# Antibody edits against a Streptomyces phosphopantetheine attachment site

The target is a phosphopantetheine attachment site from Streptomyces: MTEDSVLKAVLAAVREVAPGAEISDDTALIAQRVIDSLSLLSLVSLLEKEFSVTIRDSEILPAHFESPLAVRAFLKSKGC

The starting antibody Fv, numbered sequentially along each chain, is: VH: QVQLQESGPGLVKPSETLSLTCTVSGFSVSSDDWHWVRQAPGKGLEWLGVILKNGYISYNTPFTSRLTISVDTSKNQFSLKLSSVTAADTAVYYCARSDRAVLDHWGQGTLVTVSS VL: EIVLTQSPDFQSVTPKEKVTITCRASQSIINSLHWYQQKPDQSPKLLIKHASTLESGIPSRFSGSGSGTDFTLTINSLEAEDAATYYCQQGFILPFTFGQGTKLEIK

A model of the two together, with the target as the first chain:
């Protein structure tokens, strides 16, 4: 397993919901409108499936999804 | 070009289920996000819900117990069922496609009247 | 949910005049504000997306501006075919919401 398999899975999930977007670890996903309200729903659903976790509506916050690194940190906090 | 066409009964009795189908042409129904929006006569637009290309669904809060949105990929269609209707559900119903949360294609709309 | 309030509700206008319609959001929606035109007995048609981007095929007399909570649709030289009802819509947070509409009639 690579050292950062969580980040790799996050980047893959973001690329799936935002095909053609150029993204790096720190891309401002929300501020640069790489993801929107609909693609965020899709992203959360993919992450729930990939990591076998539940992400509650109250946890769907801009701070958790503002960048791939923020998503990774959030997933780590959930035990991923 | 993408074309959307609503179909279904124009008259539904109170307490019954309103059932509509949107037929999609020019695109695969499995490739985009699809919405239902309604407009009561003389009133504004009300968003009902969406089914995403990956199968996930979100409903507007007042409708979560009564609304079902589904997809039939073999017929290139998506559908709406609204249970337990009242006169307040009388409206023109539109299906629509979104691109990055913008409703860029709309069907022509179909009036559904809820009346005894 | 995010409430969008349009102003005015109704305006009777003379051709060639500049028309301004406003939309105010109950909280910041950054630039996730879109404008639609609906002519009588027709479905809505997208005019402006993301506050200021003109949709392909829409005449350049239409423009949009604003960010945050205050947004404006401008028709620089009104044409007779612009008589319609105009709606703003936010796509920032589900559920999507629409303004109550602004009806323009030709004087």
């Amino acid at each position: 397993m690579t050292e950062d398999s969580v980040l790799k899975a996050v980047l893959a999930a973001v690329r799936e919901v935002a095909p053609g977007a150029e993204i790096s670890d720190d891309t401002a996903l929300i501020a640069q409108r790489v993801i929107d309200s609909l693609s965020l729903l899709s992203l959360v659903s993919l992450l729930e499936k990939e990591f076998s976790v539940t992400i509650r509506d109250s946890e769907i916050l801009p701070a958790h999804f503002e960048s791939p690194l923020a998503v990774r940190a959030f997933l780590k906090s959930k035990g991923c | 070009q993408v074309q959307l066409q609503e179909s279904g009964p124009g008259l539904v009795k109170p307490s019954e289920t309103l059932s509509l189908t949107c037929t999609v042409s020019g695109f695969s129904v499995s490739s985009d996000d699809w919405h239902w929006v309604r407009q009561a006569p003389g009133k504004g637009l009300e968003w009902l819900g969406v089914i995403l290309k990956n199968g996930y669904i979100s409903y507007n809060t007042p409708f979560t117990s009564r609304l079902t949105i589904s997809v039939d990929t073999s017929k290139n269609q998506f559908s709406l069922k609204l249970s337990s209707v009242t006169a307040a559900d009388t409206a023109v119903y539109y299906c629509a496609r979104s691109d990055r949360a913008v409703l860029d294609h709309w069907g022509q709309g179909t009036l559904v009247t809820v009346s005894s | 949910e995010i409430v969008l309030t349009q102003s005015p509700d109704f305006q009777s206008v003379t051709p060639k005049e500049k028309v301004t319609i406003t939309c105010r959001a109950s909280q910041s929606i950054i630039n996730s504000l879109h404008w639609y035109q609906q002519k009588p007995d027709q479905s809505p048609k997208l005019l402006i997306k993301h506050a200021s981007t003109l949709e392909s095929g829409i005449p350049s007399r239409f423009s949009g501006s604003g960010s945050g909570t205050d947004f404006t649709l401008t028709i620089n030289s009104l044409e007779a075919e612009d008589a319609a009802t105009y709606y703003c819509q936010q796509g920032f947070i589900l559920p999507f919401t629409f303004g109550q509409g602004t009806k323009l009639e030709i004087k």

All structures and binding effects described here are computed predictions, not experimental measurements.

## 1. Light-chain Gly91Ser

What happens when light-chain Gly91Ser adds a small side chain to CDR-L3?

Predicted affinity is higher, and this mutant becomes the incumbent, the design on which further edits are made. The starting antibody cannot be placed reliably on the target, whereas the mutant settles into a pose with a backbone hydrogen bond from light-chain Ser91 to target Ser37. Glycine has the same backbone atoms, so serine may help by restricting the loop to a suitable shape.

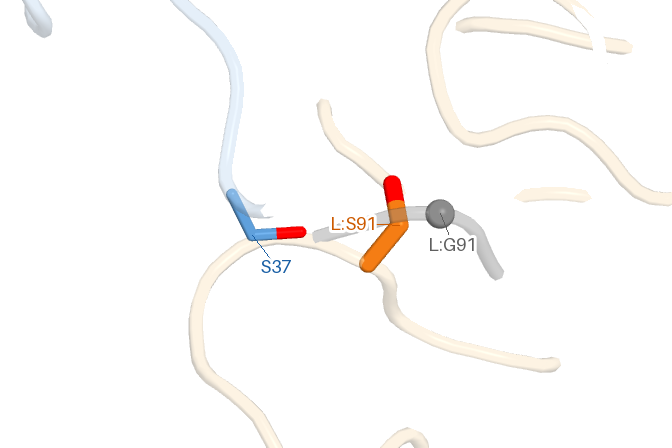
Light-chain Gly91Ser beside target Ser37, with the old residue in gray, the new side chain in orange and the target in blue. The close-ups each come from a single predicted structure, whose polar contacts are dashed; only those that persist from model to model count as bonds in the text.

## 2. Light-chain Phe96Ile

How does light-chain Phe96Ile, an exchange of one hydrophobic residue for another in CDR-L3, affect the complex?

The edit is predicted to be strongly deleterious and is dropped. In the incumbent, the phenylalanine rests against target Leu38, a helical residue. With isoleucine, no reliable binding pose emerges. Hydrophobicity alone seems insufficient, perhaps because a shorter, branched side chain lacks the reach and broad face of the ring.

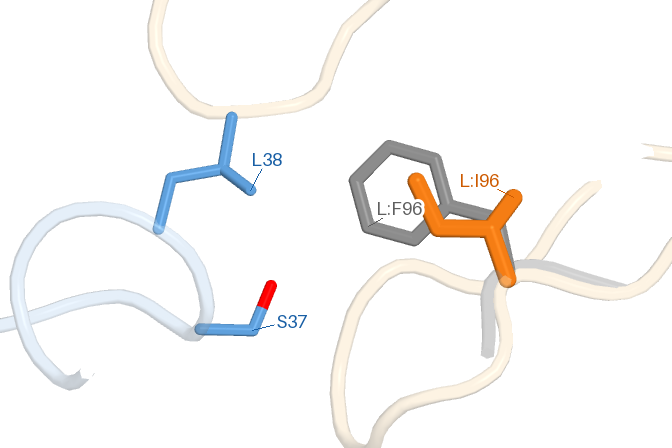
Light-chain Phe96Ile laid onto the incumbent's pose, with target Ser37 and Leu38.

## 3. Heavy-chain Asn54Ser

What does shortening a polar CDR-H2 side chain through heavy-chain Asn54Ser do?

It is predicted to be neutral, so the incumbent keeps asparagine. At this stage, that residue only grazes target Ser42 and Ser45, and its replacement grazes target Ser42 alone. With such light contact, one small polar side chain can apparently stand in for another.

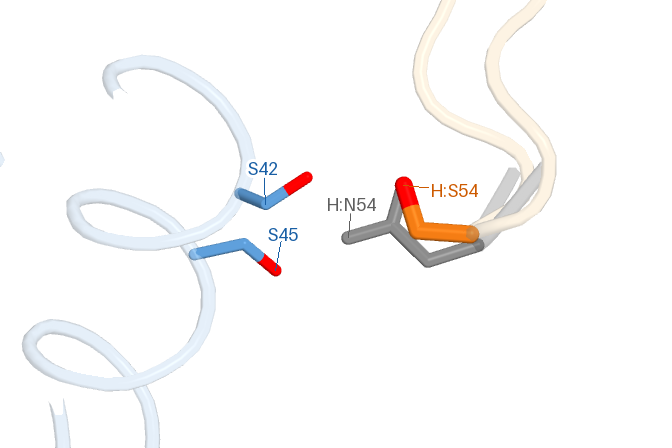
Heavy-chain Asn54Ser with target Ser42 and Ser45.

## 4. Heavy-chain Leu52Trp

Heavy-chain Leu52Trp puts a larger hydrophobic group in CDR-H2. How does the mutant fare?

The modelled interface deteriorates sharply, and leucine stays. Heavy-chain Leu52 nestles against target Leu38 and Leu41, which lie about one helical turn apart. The tryptophan mutant has no dependable placement on the target, suggesting that its rigid double ring is too bulky for this space.

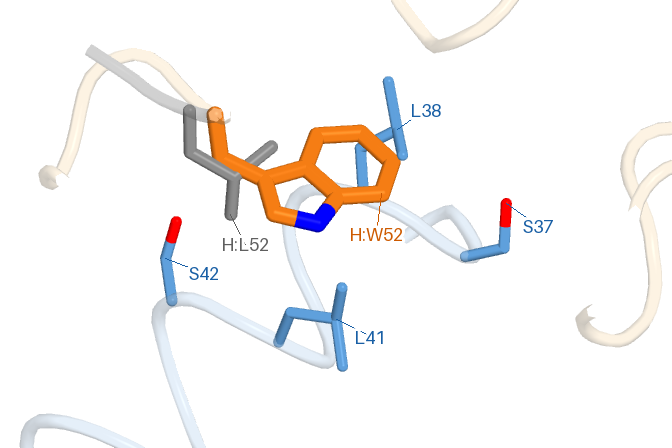
Heavy-chain Leu52Trp superimposed on the incumbent's pose, with target Ser37, Leu38, Leu41 and Ser42.

## 5. Light-chain Phe96Lys

What follows when light-chain Phe96Lys brings a long, charged side chain into CDR-L3?

Predicted affinity is far lower, leaving the incumbent in place. Removing the ring that lies against target Leu38 again leaves the pose uncertain. Burying a charge beside a leucine is generally costly, but uncharged isoleucine also fares badly here, so the shared problem is probably the loss of phenylalanine's fit.

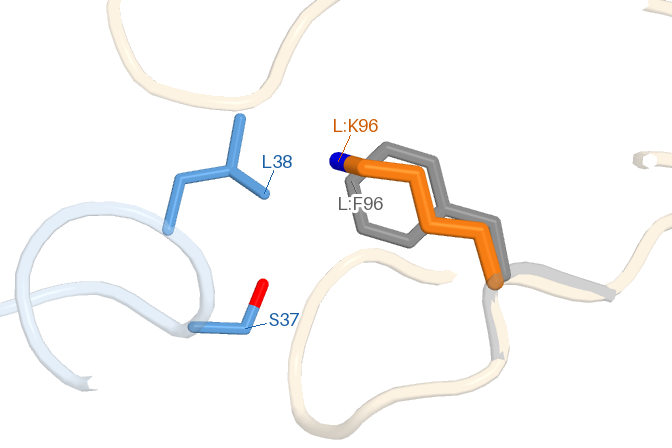
Light-chain Phe96Lys laid onto the incumbent's pose, beside target Ser37 and Leu38.

## 6. Heavy-chain Val50His

How does the complex respond to heavy-chain Val50His in CDR-H2?

This edit is predicted to destabilize the complex severely and is not kept. Valine only brushes target Leu38, yet the histidine mutant lacks a well-defined pose. That slight contact does not explain so large an effect. One possibility is that a bigger, polar ring disturbs the neighboring antibody residues that surround the target leucine.

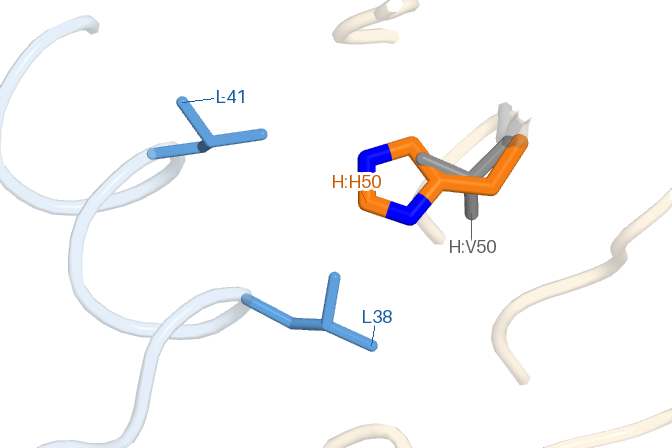
Heavy-chain Val50His overlaid on the incumbent's pose, with target Leu38 and Leu41.

## 7. Heavy-chain Arg100Lys

What is the effect of heavy-chain Arg100Lys, which swaps one basic residue for another in CDR-H3?

Predicted affinity is essentially unchanged, and arginine remains. Both side chains make only glancing contact with target Asp36, so arginine's particular shape seems to contribute little. Because both are positive, this mutant does not reveal whether the charge itself matters.

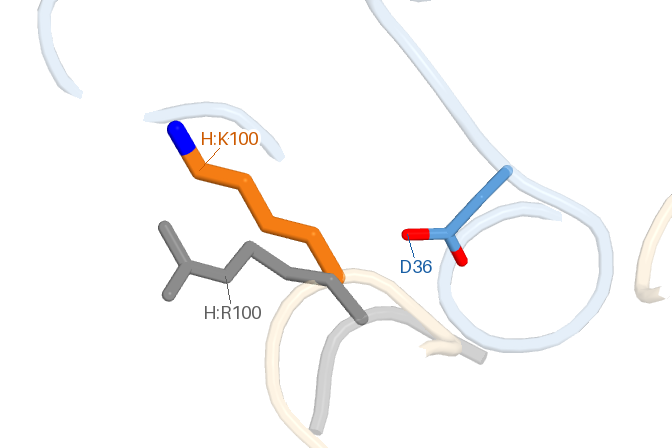
Heavy-chain Arg100Lys near target Asp36.

## 8. Heavy-chain Asp33Trp

Heavy-chain Asp33Trp replaces a short acidic side chain in CDR-H1 with a large aromatic one. What is the result?

The change is predicted to be highly deleterious, and the incumbent stands. Despite its charge, the aspartate sits against target Leu38. Tryptophan might look like a better partner for a leucine, but the mutant cannot be positioned with confidence. Available room probably matters more here than added hydrophobic surface.

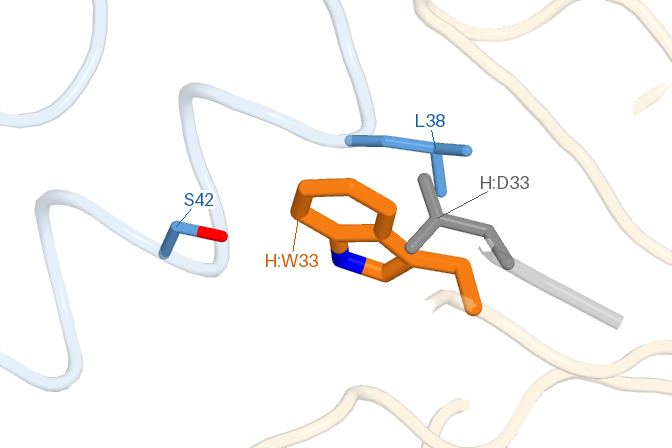
Heavy-chain Asp33Trp with target Leu38 and Ser42.

## 9. Light-chain Ile93Met

How does light-chain Ile93Met, which makes a CDR-L3 side chain unbranched and more flexible, compare with the incumbent?

The modelled interface is about as good as before, and the edit is not carried forward. Isoleucine leans on target Pro62, while methionine gives up that contact and lightly touches target Ser37. This suggests that the isoleucine's contact with the proline contributes only modestly.

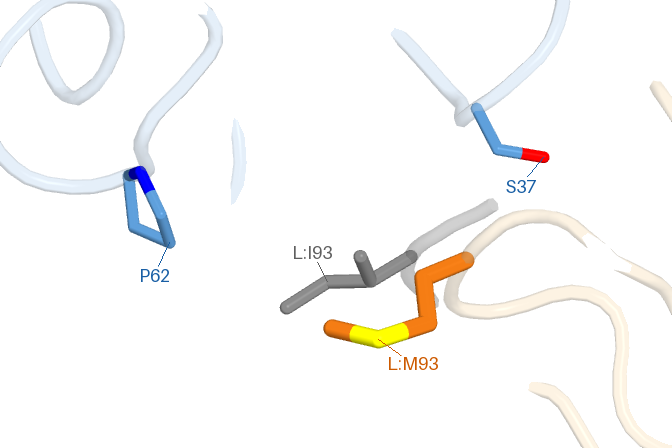
Light-chain Ile93Met with target Ser37 and Pro62.

## 10. Light-chain Asn31Asp

What happens when light-chain Asn31Asp turns an amide in CDR-L1 into a carboxylate?

Predicted affinity is much higher, and the mutant, now carrying light-chain Asn31Asp/Gly91Ser, becomes the incumbent. Asparagine simply lies against Arg33 in a target loop, whereas aspartate forms a salt bridge with it. The two side chains are nearly the same size, which points to charge pairing as the likely source of the gain.

Contacts also change elsewhere: heavy-chain Tyr56 comes to rest on target Ser45, and light-chain Ile30 loses its packing against target Ile30. These adjustments may influence the outcome too.

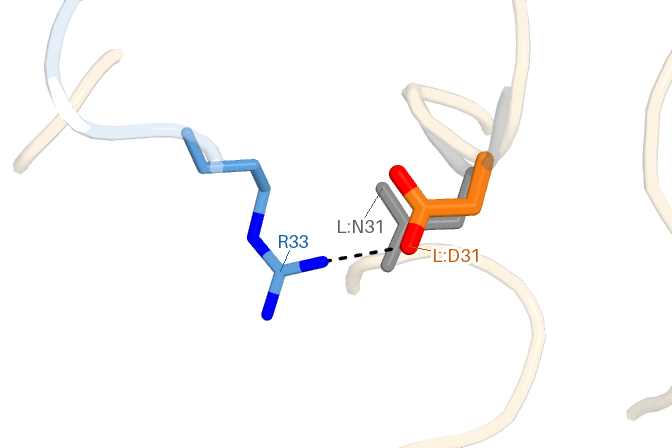
Light-chain Asn31Asp beside target Arg33.

## 11. Heavy-chain Tyr56Phe

What does removing a hydroxyl group from CDR-H2 through heavy-chain Tyr56Phe do?

It is predicted to destabilize the complex, so the incumbent retains tyrosine. The tyrosine packs against target Ser45, and phenylalanine keeps that contact while adding target Leu41. The contacts alone therefore do not account for the decline. A polar tip may suit this stretch of the target helix better than a wholly nonpolar ring.

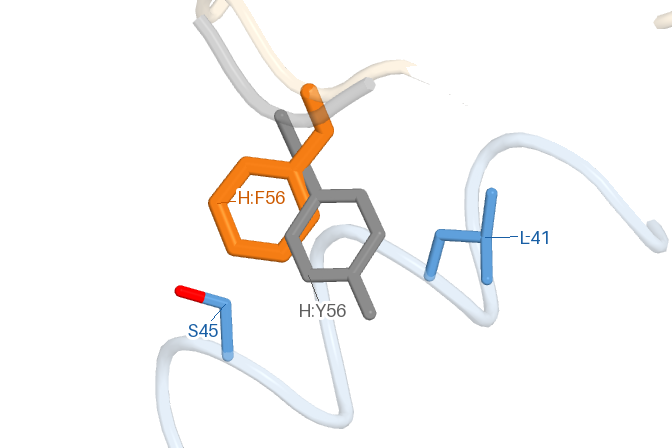
Heavy-chain Tyr56Phe with target Leu41 and Ser45.

## 12. Heavy-chain Leu52Asp

How does the antibody fare with heavy-chain Leu52Asp, which introduces a negative charge into CDR-H2?

Its predicted affinity is far lower, and the edit is discarded. Leucine's nonpolar contacts with target Leu38 and Leu41 give way to an unresolved pose. Aspartate would probably have to shed water there without gaining a polar partner. Together with the tryptophan mutant, this suggests that the position needs both moderate size and hydrophobic character.

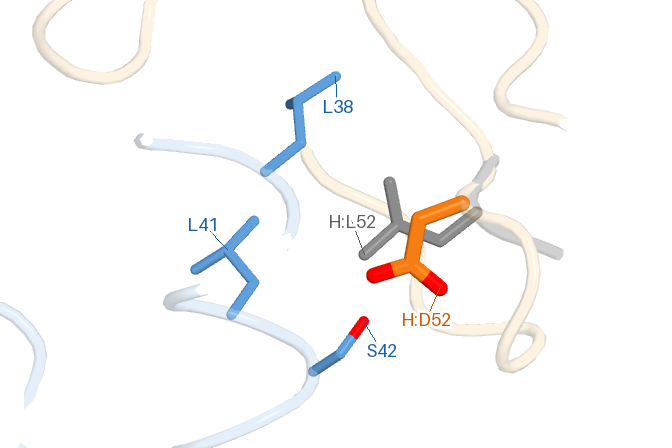
Heavy-chain Leu52Asp laid onto the incumbent's pose, with target Leu38, Leu41 and Ser42.

## 13. Light-chain Leu94Ser

Light-chain Leu94Ser makes a CDR-L3 residue small and polar. What becomes of the complex?

The modelled interface deteriorates greatly, so leucine is retained. Like heavy-chain Leu52, it contacts target Leu38 and Leu41, while serine makes no consistent contact with the target. The pose also shifts: heavy-chain Asn54 loses the hydrogen bond it makes to target Ser42 in the incumbent, and heavy-chain Tyr56 no longer rests on target Ser45. This light-chain leucine thus appears to help hold the heavy chain in position as well.

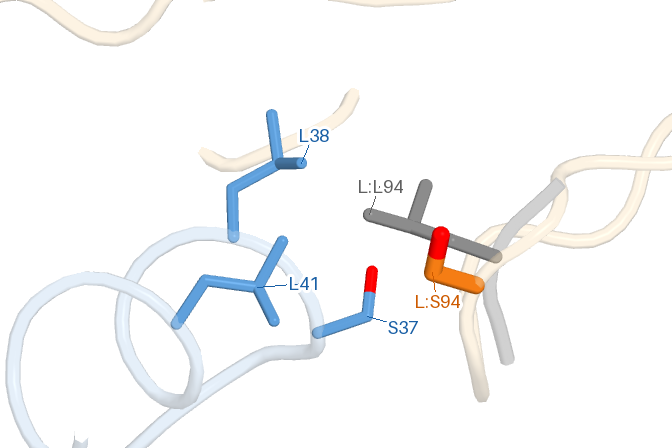
Light-chain Leu94Ser with target Ser37, Leu38 and Leu41.

## 14. Light-chain His50Trp

What comes of enlarging a ring in CDR-L2 with light-chain His50Trp?

The edit is predicted to be neutral, and histidine stays in the incumbent. Either ring lies against target Arg33, as flat aromatic groups often do with arginine. The mutant also gains a contact between heavy-chain His35 and target Leu38, without any clear overall benefit. There seems to be more room for tryptophan here than at heavy-chain positions 33 and 52.

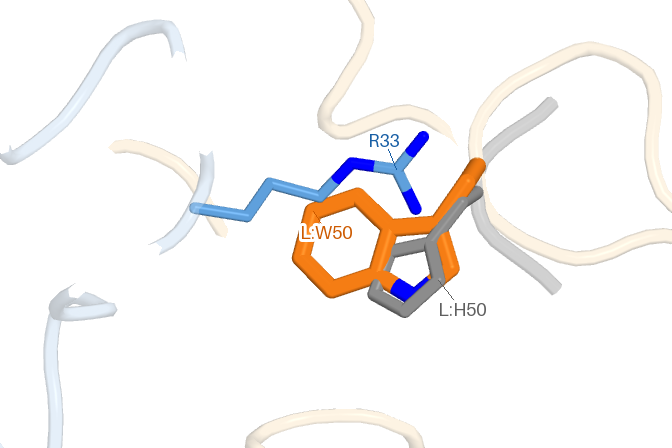
Light-chain His50Trp beside target Arg33.

## 15. Heavy-chain Asn54His

What is the outcome of heavy-chain Asn54His, which trades an amide for a polar ring in CDR-H2?

The mutant's predicted affinity is much lower, and the incumbent is unchanged. Asparagine's hydrogen bond to target Ser42 is replaced by a marginal contact. Elsewhere, target Arg33 gains packing from light-chain Asp31 and a hydrogen bond from light-chain His50, but these do not compensate.

Serine is tolerated at this position in the earlier incumbent, which lacks the hydrogen bond to target Ser42. Histidine's penalty could therefore reflect its greater bulk, the loss of that bond, or both.

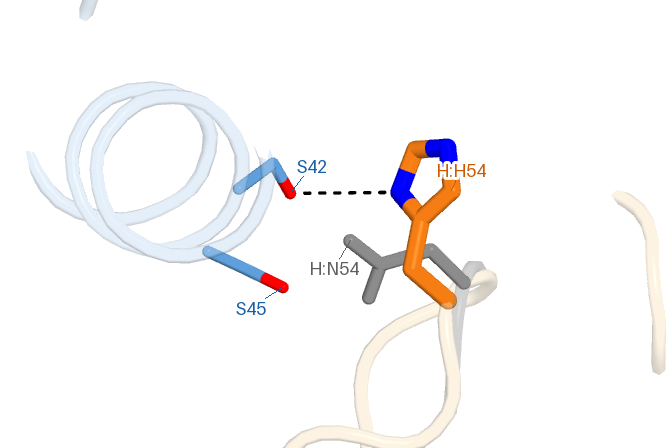
Heavy-chain Asn54His with target Ser42 and Ser45.

## 16. Heavy-chain Tyr56Arg

How does heavy-chain Tyr56Arg, which replaces a CDR-H2 ring with a long basic side chain, affect the complex?

The edit is predicted to be beneficial, and the mutant takes over as the incumbent. Where tyrosine only packs against target Ser45, arginine hydrogen-bonds to it and forms a salt bridge with target Glu48. It also lies along target Leu41 and donates a hydrogen bond to that residue's backbone. A hydrocarbon stem ending in a charged group seems well matched to this mixed surface, consistent with the poorer result for nonpolar phenylalanine.

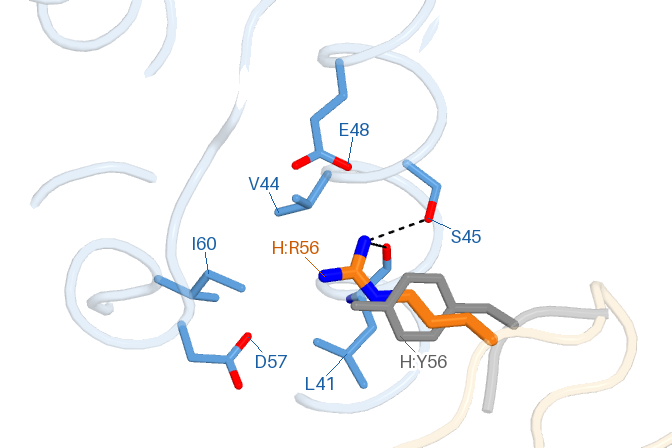
Heavy-chain Tyr56Arg among target residues including Leu41, Ser45 and Glu48.

## The resulting design

The best design overall combines light-chain Asn31Asp/Gly91Ser with heavy-chain Tyr56Arg. Its predicted affinity is far higher than that of the starting antibody, and its interface is modelled with confidence.

Its sequence is: VH: QVQLQESGPGLVKPSETLSLTCTVSGFSVSSDDWHWVRQAPGKGLEWLGVILKNGRISYNTPFTSRLTISVDTSKNQFSLKLSSVTAADTAVYYCARSDRAVLDHWGQGTLVTVSS VL: EIVLTQSPDFQSVTPKEKVTITCRASQSIIDSLHWYQQKPDQSPKLLIKHASTLESGIPSRFSGSGSGTDFTLTINSLEAEDAATYYCQQSFILPFTFGQGTKLEIK

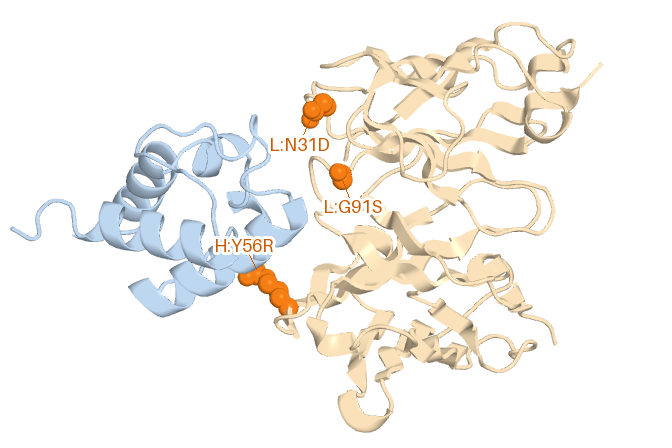
The whole final complex, with the target in pale blue, the antibody in pale orange and the side chains that differ from the start as orange spheres.

## What this target wants from a binder

The predictions favor a closely fitted hydrophobic center around target Leu38 and Leu41. Leucines at heavy-chain 52 and light-chain 94 contact both, and phenylalanine at light-chain 96 contacts target Leu38. Compact heavy-chain residues, Asp33, Val50 and Ala101, also border that target leucine.

Around this center, the predictions favor complementary charges and hydrogen bonds. Target Arg33 is best matched by aspartate at light-chain 31, with a ring alongside at light-chain 50, and target Ser45 and Glu48 by arginine at heavy-chain 56. Serine is preferred to glycine at light-chain 91, beside target Ser37, and a small polar residue suits heavy-chain 54, beside target Ser42. Heavy-chain 100 and light-chain 93 accept the conservative edits tried. Light-chain Phe92 contacts target Ile30 and Pro62, and light-chain Ile30 contacts target Ala31, but neither antibody position is tested.

The predictions argue against bulky rings at heavy-chain 33, 50, 52 and 54, against polar or charged replacements in the hydrophobic center, and against giving up either the ring at light-chain 96 or a polar tip at heavy-chain 56.